Tuning a minibinder against a SpoVG family protein

The target is a SpoVG family protein from a Candidatus Aminicenantes bacterium.

Target sequence: MIHTQTEKPKPKIEIVGIYPEKRRPNAVATFHVYLVDKDIDIRGGVIYRLPSGKYFIQMPQGSGSDEVTGKRICFPTISFTDAEYEREVRREVIRQVLKELETMTFD

Starting minibinder: MSKEDEELVEALMESNSPVISSDSKERKEVRKFLEEIAASKNAKKMIKSEEGREELISLIANAILTGQQEEFLKALN

Co-folded model of the target and the binder:
């Protein structure tokens, strides 16, 4: 049976690793995700649990110092140009990370 | 709008100045975003510590540079 591609393919991801983060106040973990449909390996994303109780992920970023002000700056090292695709990736990453976190806490 | 909220907006504008465009239209859009953050009780909780303040500044910068302002506001509130 041959499966034909649909008009709106869904991102397919695998969580390769989740690593506890304890030094940042609202960061829960860093994650390593593989985007199966794109064959892209993304390391160094961060999942935060905000004071609202909701989760937000931050894709990998670098940091440095602004030469003019001396202030620390952060810049993304990975970004998506397709906003709908990015929204689906982010939703799927959050869902899978939360599922794994549940199994890590008394299941 | 309270003076405390305006002071926070100004502080966040200053802290994120390296990632904010000098274009007046884009600056107005960023200011609107920061006004919504300054009105958030959860953002005010984050800035009570130096580490939380740096964390919020980093999240704001990332949201601006990746176009995730709306998504961040939803998660913040």
């Amino acid at each position: 049976m041959i499966h034909t591609q649909t008009e709106k393919p869904k991102p397919k991801i695998e969580i390769v690793g989740i690593y506890p983060e304890k030094r940042r106040p609202n960061a829960v973990a860093t994650f390593h995700v593989y985007l199966v449909d794109k064959d892209i390996d993304i390391r160094g994303g961060v999942i935060y649990r905000l004071p609202s109780g909701k989760y937000f992920i931050q894709m990998p970023q670098g940091s440095g110092s602004d030469e003019v002000t001396g202030k620390r700056i952060c810049f993304p090292t990975i970004s998506f140009t397709d906003a709908e695709y990015e929204r689906e990736v982010r939703r799927e990453v959050i869902r899978q990370v939360l599922k794994e976190l549940e199994t890590m806490t008394f299941d | 709008m309270s003076k405390e909220d305006e002071e926070l907006v100004e502080a966040l504008m200053e802290s994120n100045s390296p990632v904010i465009s000098s274009d007046s239209k884009e600056r107005k859009e960023v200011r609107k975003f920061l006004e919504e953050i300054a009105a958030s009780k959860n953002a005010k909780k984050m800035i009570k510590s130096e580490e939380g303040r740096e964390e919020l500044i980093s999240l704001i910068a990332n949201a601006i540079l990746t176009g995730q302002q709306e998504e961040f506001l939803k998660a913040l509130n």

Nothing here was measured: every structure and every effect on binding is a computed prediction.

Trial 1. The sequence containing S17W is predicted to bind about as tightly as the starting design, which remains the template. Ser17, in the binder's first helix, only grazes the target's Lys71. Tryptophan offers far more surface but finds no lasting partner, so the extra bulk seems to go unused.

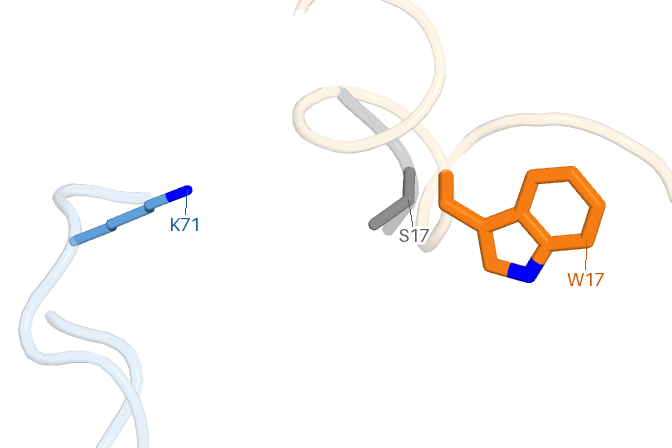
S17W beside the target's Lys71, with the old side chain in gray, the new one in orange and target residues in blue. Only one of the repeated predictions is pictured each time, with dashes for its possible hydrogen bonds; a bond that most other predictions lack is treated as absent in the text.

Trial 2. Placed in the template, N42F sharply weakens predicted binding and is dropped. Asn42, in binder helix 3, rests against the target loop at Pro51 and Ser52. With phenylalanine, the complex cannot be modelled reliably. A rigid ring may not fit where the small polar amide sits.

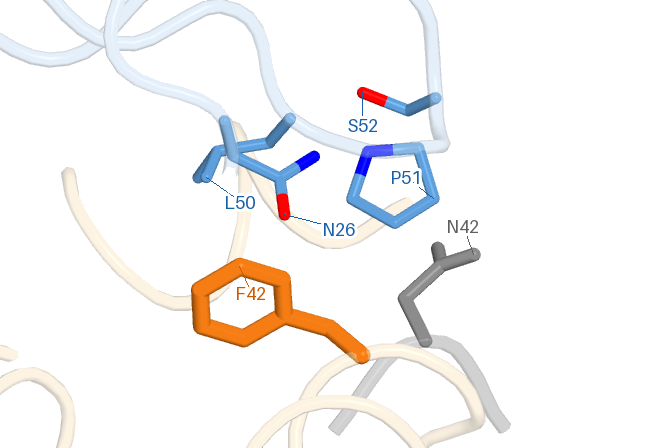
N42F with the target's Asn26, Leu50, Pro51 and Ser52.

Trial 3. In the S58F+N77Q variant, predicted recognition of the target is poorer, so the template stands. Ser58, in binder helix 4, hydrogen-bonds to the target's Gln61, whereas phenylalanine lies against its Arg72 and Cys74. The binder's Thr66 also loses the target's Pro76. Binder residue 77, at the chain's end, stays peripheral. That makes the ring the likelier cause, though the replacements are not separated.

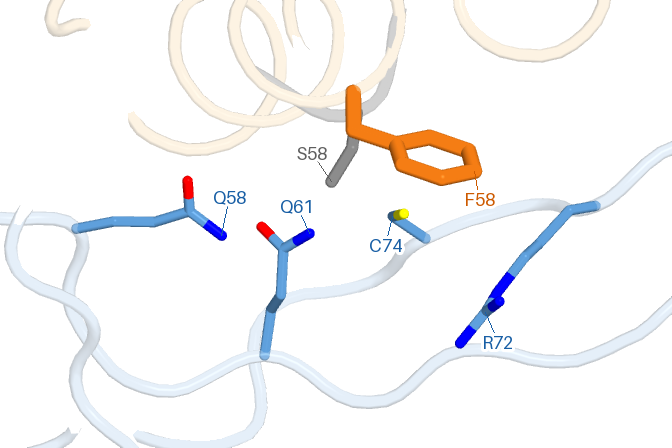
S58F with the target's Gln58, Gln61, Arg72 and Cys74.

Trial 4. N42L likely gives a much looser binder and is set aside. As with phenylalanine, no dependable complex emerges. Leucine is close to asparagine in size, so bulk alone is a poor explanation. The spot beside the target's Pro51 and Ser52 may prefer a polar group.

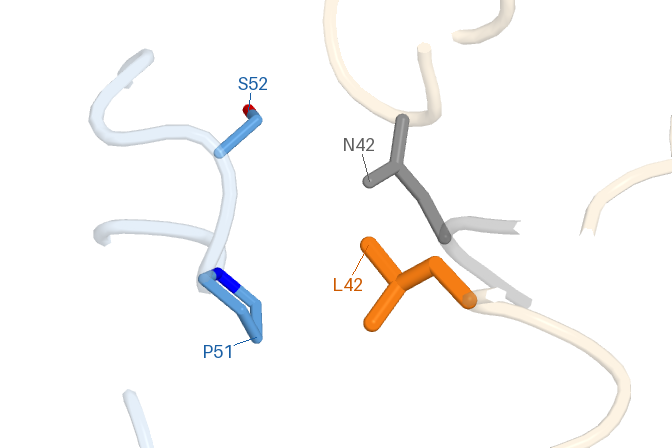
N42L with the target's Pro51 and Ser52.

Trial 5. E14L comes out as a neutral change in predicted binding and is not kept. Glu14, in binder helix 1, meets the target's Lys71 through a salt bridge and a backbone hydrogen bond. Leucine keeps only the backbone bond, suggesting that the charge pair contributes little, as is common for exposed salt bridges.

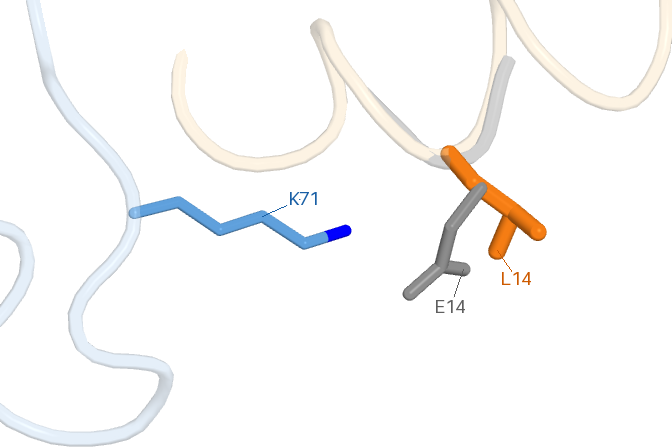
E14L with the target's Lys71.

Trial 6. The sequence containing E14Q is expected to bind with much the same tightness, and Glu14 stays in the binder. Glutamine has glutamate's shape without its charge, and it merely brushes the target's Lys71. Even the backbone hydrogen bond goes, so that too appears dispensable.

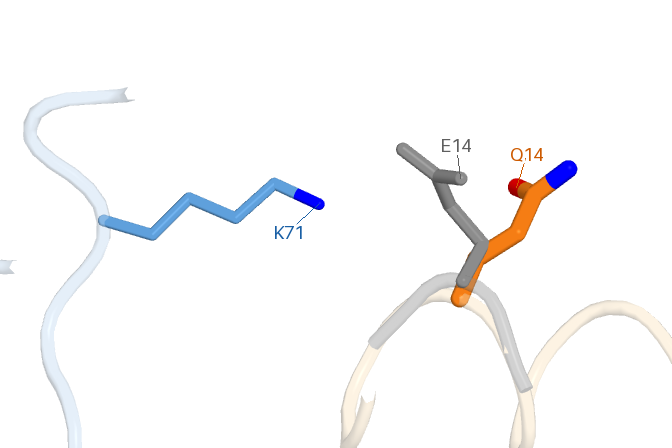
E14Q with the target's Lys71.

Trial 7. Adding N62S+N77L shifts predicted binding favorably, and this variant becomes the template. Asn62, in binder helix 4, lies against the target's Gln58 and hydrogen-bonds to its Gln61. Serine keeps only the Gln58 contact, and the binder's Ser58 lets go of Gln61 too, while binder residue 77 remains at the fringe. Elsewhere, the binder's Gln68 reaches the target's Phe56, and its Pro18 meets the target's Lys71. A smaller residue 62 may let the binder settle differently, but neither replacement can be credited alone.

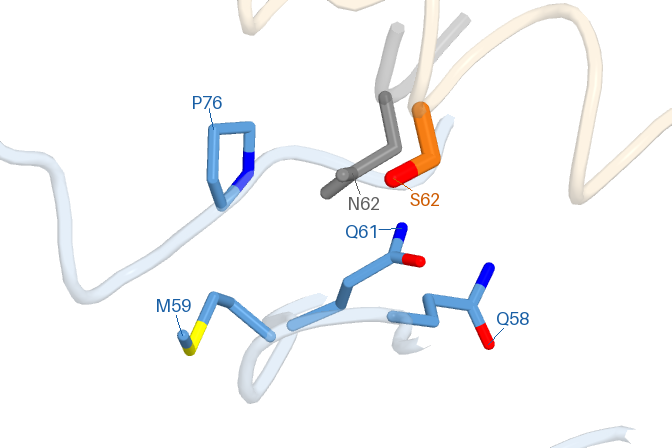
N62S with the target's Gln58, Met59, Gln61 and Pro76.

Trial 8. In the L65W variant, modelled recognition is intact but no better, so the template is unchanged. Leu65, in binder helix 4, leans on Phe75 and Pro76 of a target strand. Tryptophan does the same and adds a hydrogen bond to the backbone of the target's Cys74. The contacts do not explain why this brings no gain.

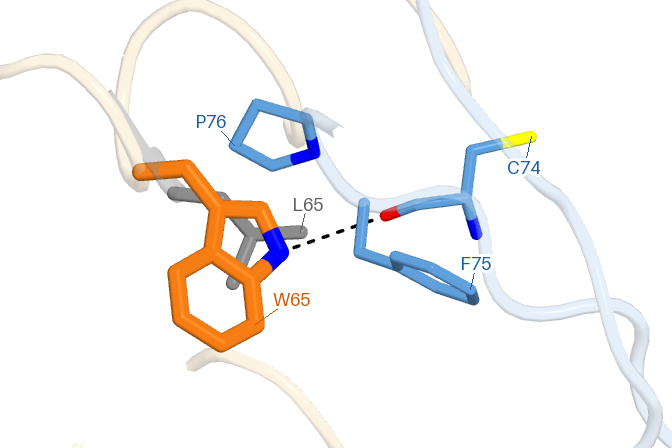
L65W with the target's Cys74, Phe75 and Pro76.

Trial 9. E55A likely makes the binder far looser and is discarded. Glu55, in binder helix 4, nestles against the target's Pro25, Asn26 and Tyr48, hydrogen-bonding to the Asn26 side chain and the backbone of Asn26 and Ala27. Alanine has neither the reach nor the oxygens for this, and contacts made by the binder's Leu59 and Thr66 are lost as well. The glutamate appears to anchor the helix to this target loop.

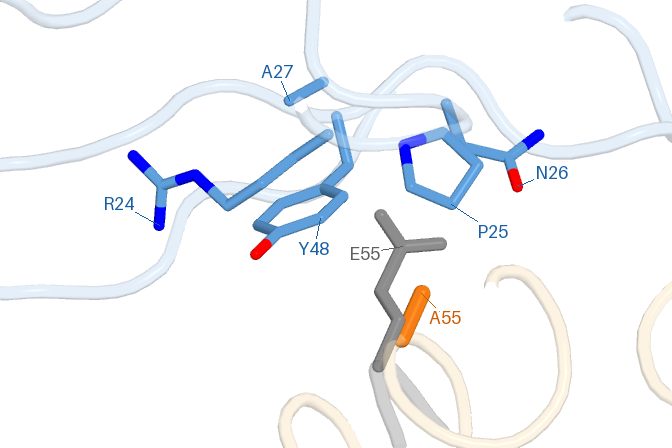
E55A with the target's Arg24, Pro25, Asn26, Ala27 and Tyr48.

Trial 10. N42M amounts to a setback in predicted binding, and the binder keeps Asn42. Methionine still touches the target's Pro51 and Ser52, so lost contacts do not explain the drop. Its flexibility may make it less disruptive than leucine or phenylalanine, but all three hydrophobic side chains trail the polar original.

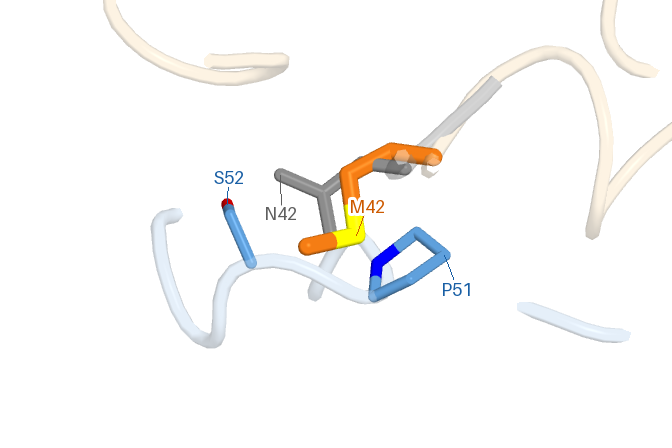
N42M with the target's Pro51 and Ser52.

Trial 11. The sequence containing L65Q is predicted to bind more tightly and becomes the template. Glutamine stays against the target's Pro76, eases off Phe75 and hydrogen-bonds to the Cys74 backbone, which leucine's side chain cannot do. Tryptophan bonds there too without a gain, so the benefit may come from making that bond with a slim, polar side chain.

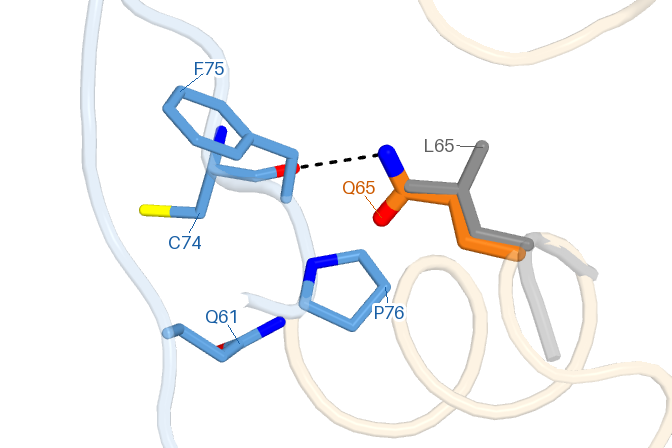
L65Q with the target's Gln61, Cys74, Phe75 and Pro76.

Trial 12. Placed in the template, Q68M strengthens predicted binding and is carried forward. Gln68, in binder helix 5, touches the target's Phe56 and Arg90. Methionine keeps both and extends along the target helix to Glu86 and Arg87. The binder's Thr66 gains a hydrogen bond to Arg90, though its Ala75 leaves Phe56. A flexible nonpolar chain probably suits a patch formed by an aromatic ring and the carbon stems of charged residues.

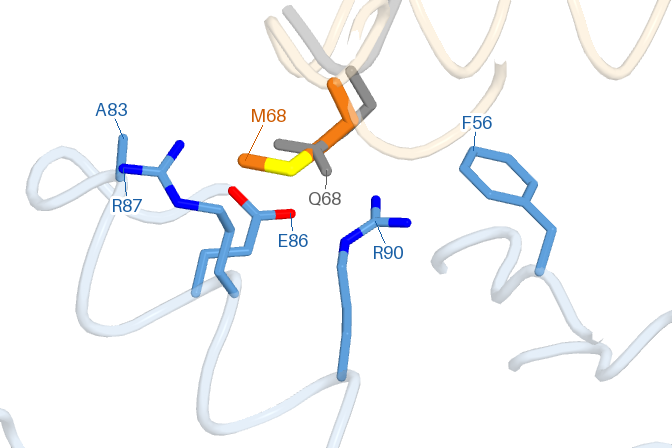
Q68M with the target's Phe56, Ala83, Glu86, Arg87 and Arg90.

Trial 13. In the K74G variant, predicted recognition is essentially unchanged, and the template stays. Lys74, in binder helix 5, hydrogen-bonds to the target's Lys54 through its own backbone. Glycine preserves that bond, so the lysine side chain seems to add little.

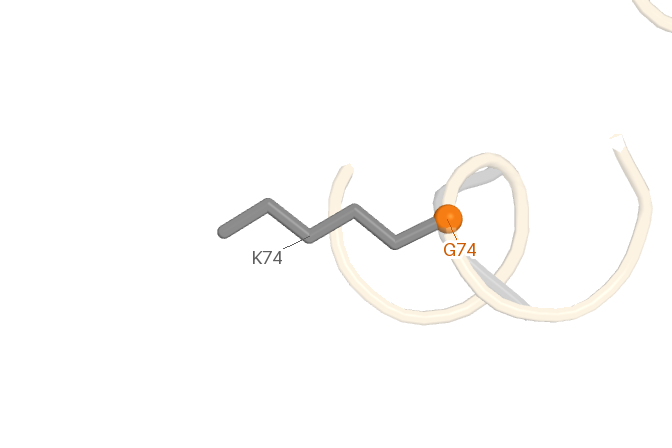
K74G, with no target residue near enough to be drawn.

Trial 14. M68D likely loosens binding and is not adopted. Aspartate forms a salt bridge with the target's Arg90, but it gives up methionine's contacts with Phe56 and Arg87 and brings a negative charge close to Glu86. The binder's Thr66 also loses its bond to Arg90. The new charge pair apparently cannot offset the repulsion and the lost nonpolar contact.

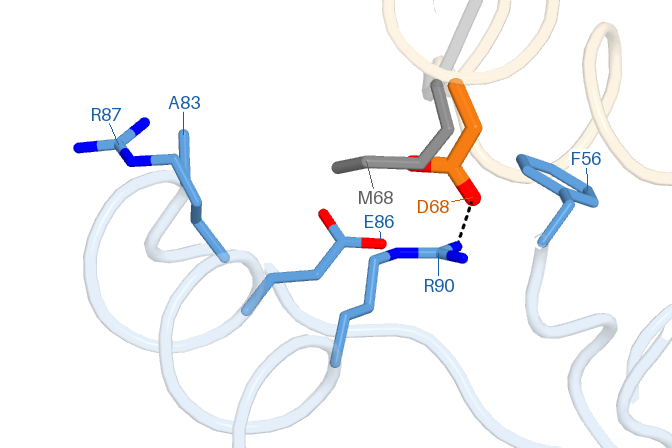
M68D with the target's Phe56, Ala83, Glu86, Arg87 and Arg90.

Trial 15. E54I+E55R adds up to a large predicted setback, and neither is kept. In binder helix 4, Glu54 has no stable partner, while isoleucine reaches the target's Arg72. Arginine at binder position 55 touches and hydrogen-bonds to the target's Tyr48 but abandons Pro25 and Asn26. The binder shifts, and its Gln65 loses the bond to the target's Cys74. Given the E55A result, losing the glutamate anchor is the probable cause, although E54I may contribute.

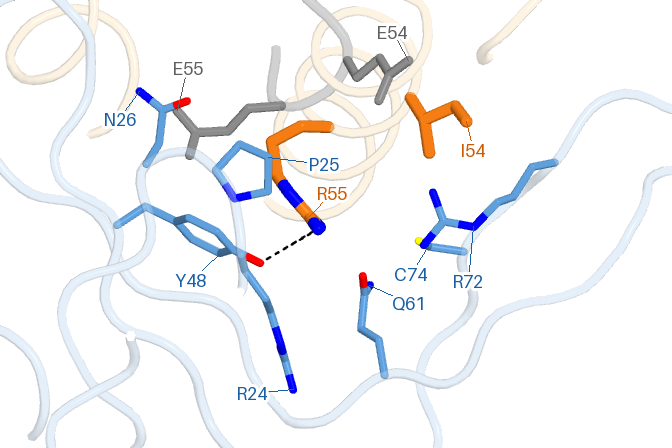
E54I+E55R with the target's Arg24, Pro25, Asn26, Tyr48, Gln61, Arg72 and Cys74.

Trial 16. The sequence containing L59I+Q65L is expected to bind more loosely, so the template holds. Leu59, in binder helix 4, sits against the target's Tyr48, Phe56 and Gln58, and isoleucine keeps the aromatic contacts but misses Gln58. Returning binder residue 65 to leucine removes the hydrogen bond to the target's Cys74. Since this undoes the gain of trial 11, the isoleucine's own effect is uncertain.

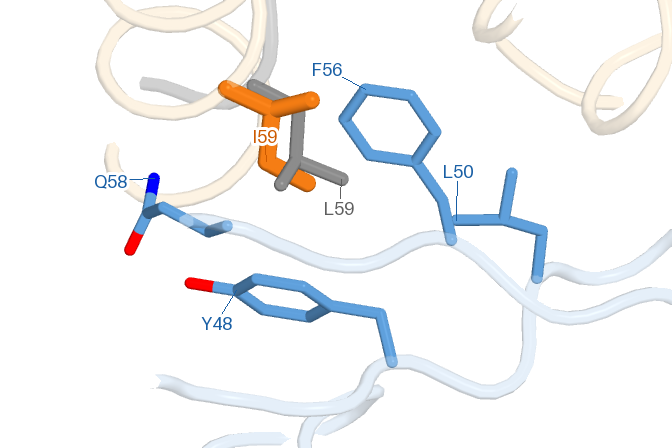
L59I with the target's Tyr48, Leu50, Phe56 and Gln58.

Trial 17. Introducing L59Y shifts predicted binding steeply downward, and the binder retains Leu59. The variant yields no trustworthy arrangement on the target, so its contacts cannot be read. Leucine already fits against the target's Tyr48 and Phe56, and there is probably no room for a larger ring with a hydroxyl tip.

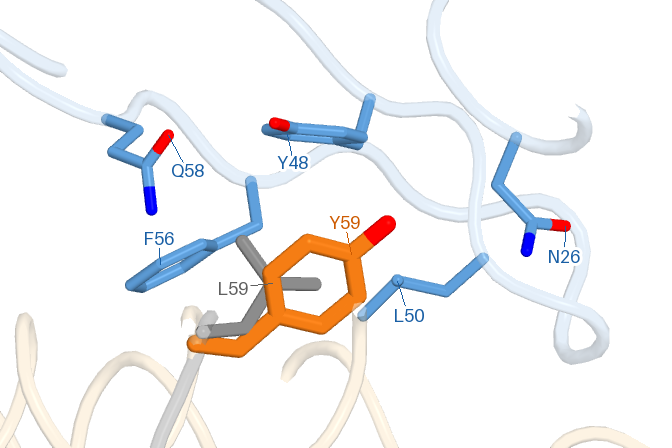
L59Y with the target's Asn26, Tyr48, Leu50, Phe56 and Gln58.

Trial 18. In the P18G variant, computed recognition is about the same, and the template is left alone. Pro18, in binder helix 1, touches the target's Ile73, while glycine makes no consistent contact. Like the replacements at binder positions 14 and 17, this suggests that the first helix supplies little grip.

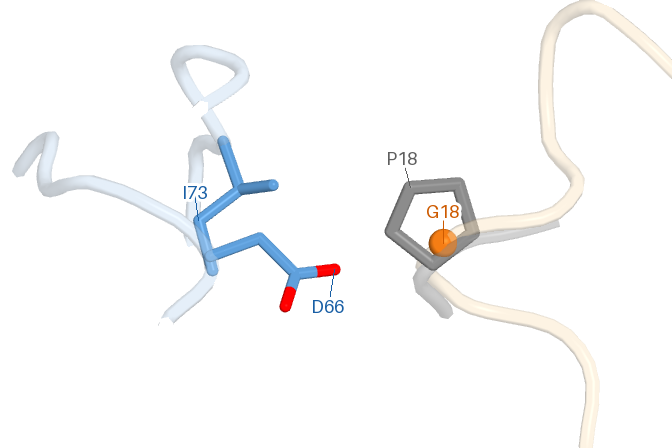
P18G with the target's Asp66 and Ile73.

Trial 19. E71Y+L76H likely produces a much looser binder and is rejected. In binder helix 5, Glu71 lies against the target's Arg87 and Leu76 against its Leu50. With both replaced, the binder's position becomes too uncertain to interpret. Tyrosine removes a negative charge beside an arginine, and histidine puts a polar ring at a hydrophobic contact. Either could be responsible.

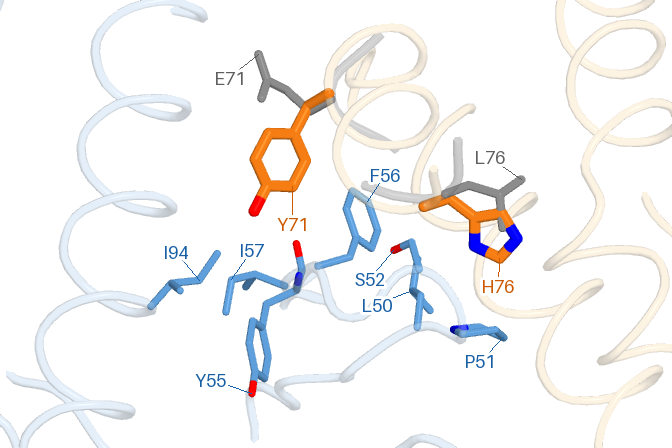
E71Y+L76H laid onto the template's pose, with the target's Leu50, Pro51, Ser52, Tyr55, Phe56, Ile57 and Ile94.

The best design is the template from trial 12, carrying N62S+L65Q+Q68M+N77L. It is predicted to bind far better than the starting design, with a confidently modelled interface.

Final sequence: MSKEDEELVEALMESNSPVISSDSKERKEVRKFLEEIAASKNAKKMIKSEEGREELISLIASAIQTGMQEEFLKALL

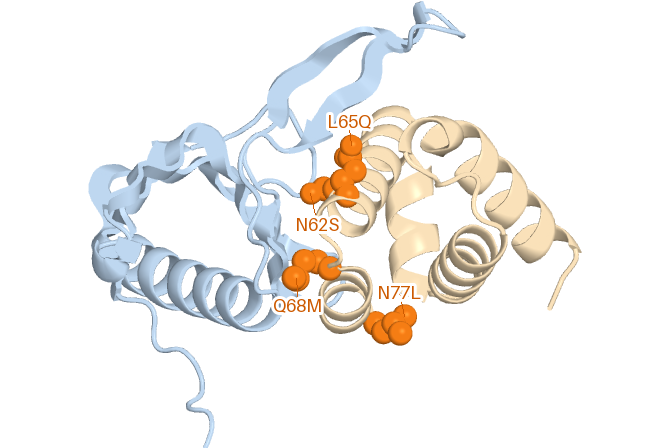
The final complex, with the target in pale blue, the binder in pale orange and the changed side chains as orange spheres.

The predictions favor an interface carried by binder helices 4 and 5, with support from helix 3. They call for glutamate at binder position 55 to hydrogen-bond with the target's Asn26 loop, and leucine at 59 to fit against its Tyr48 and Phe56. Binder position 65 does best with a slim polar side chain that reaches the target's Cys74 backbone, and 68 with a flexible nonpolar one spanning the target's Phe56 and its helix around Arg90. Asparagine is preferred at binder position 42, beside the target's Pro51 and Ser52.

The evidence is less direct for the binder's Ser58, Ser62, Glu71, Leu76 and Leu77, which were changed only in pairs, and its Phe72, on the target's Leu50 and Phe56, was never varied. Binder positions 14, 17, 18 and 74 tolerate the replacements tried. What the predictions advise against in the binder is a hydrophobic residue at 42, tyrosine at 59, a short acidic side chain at 68 and the loss of Glu55.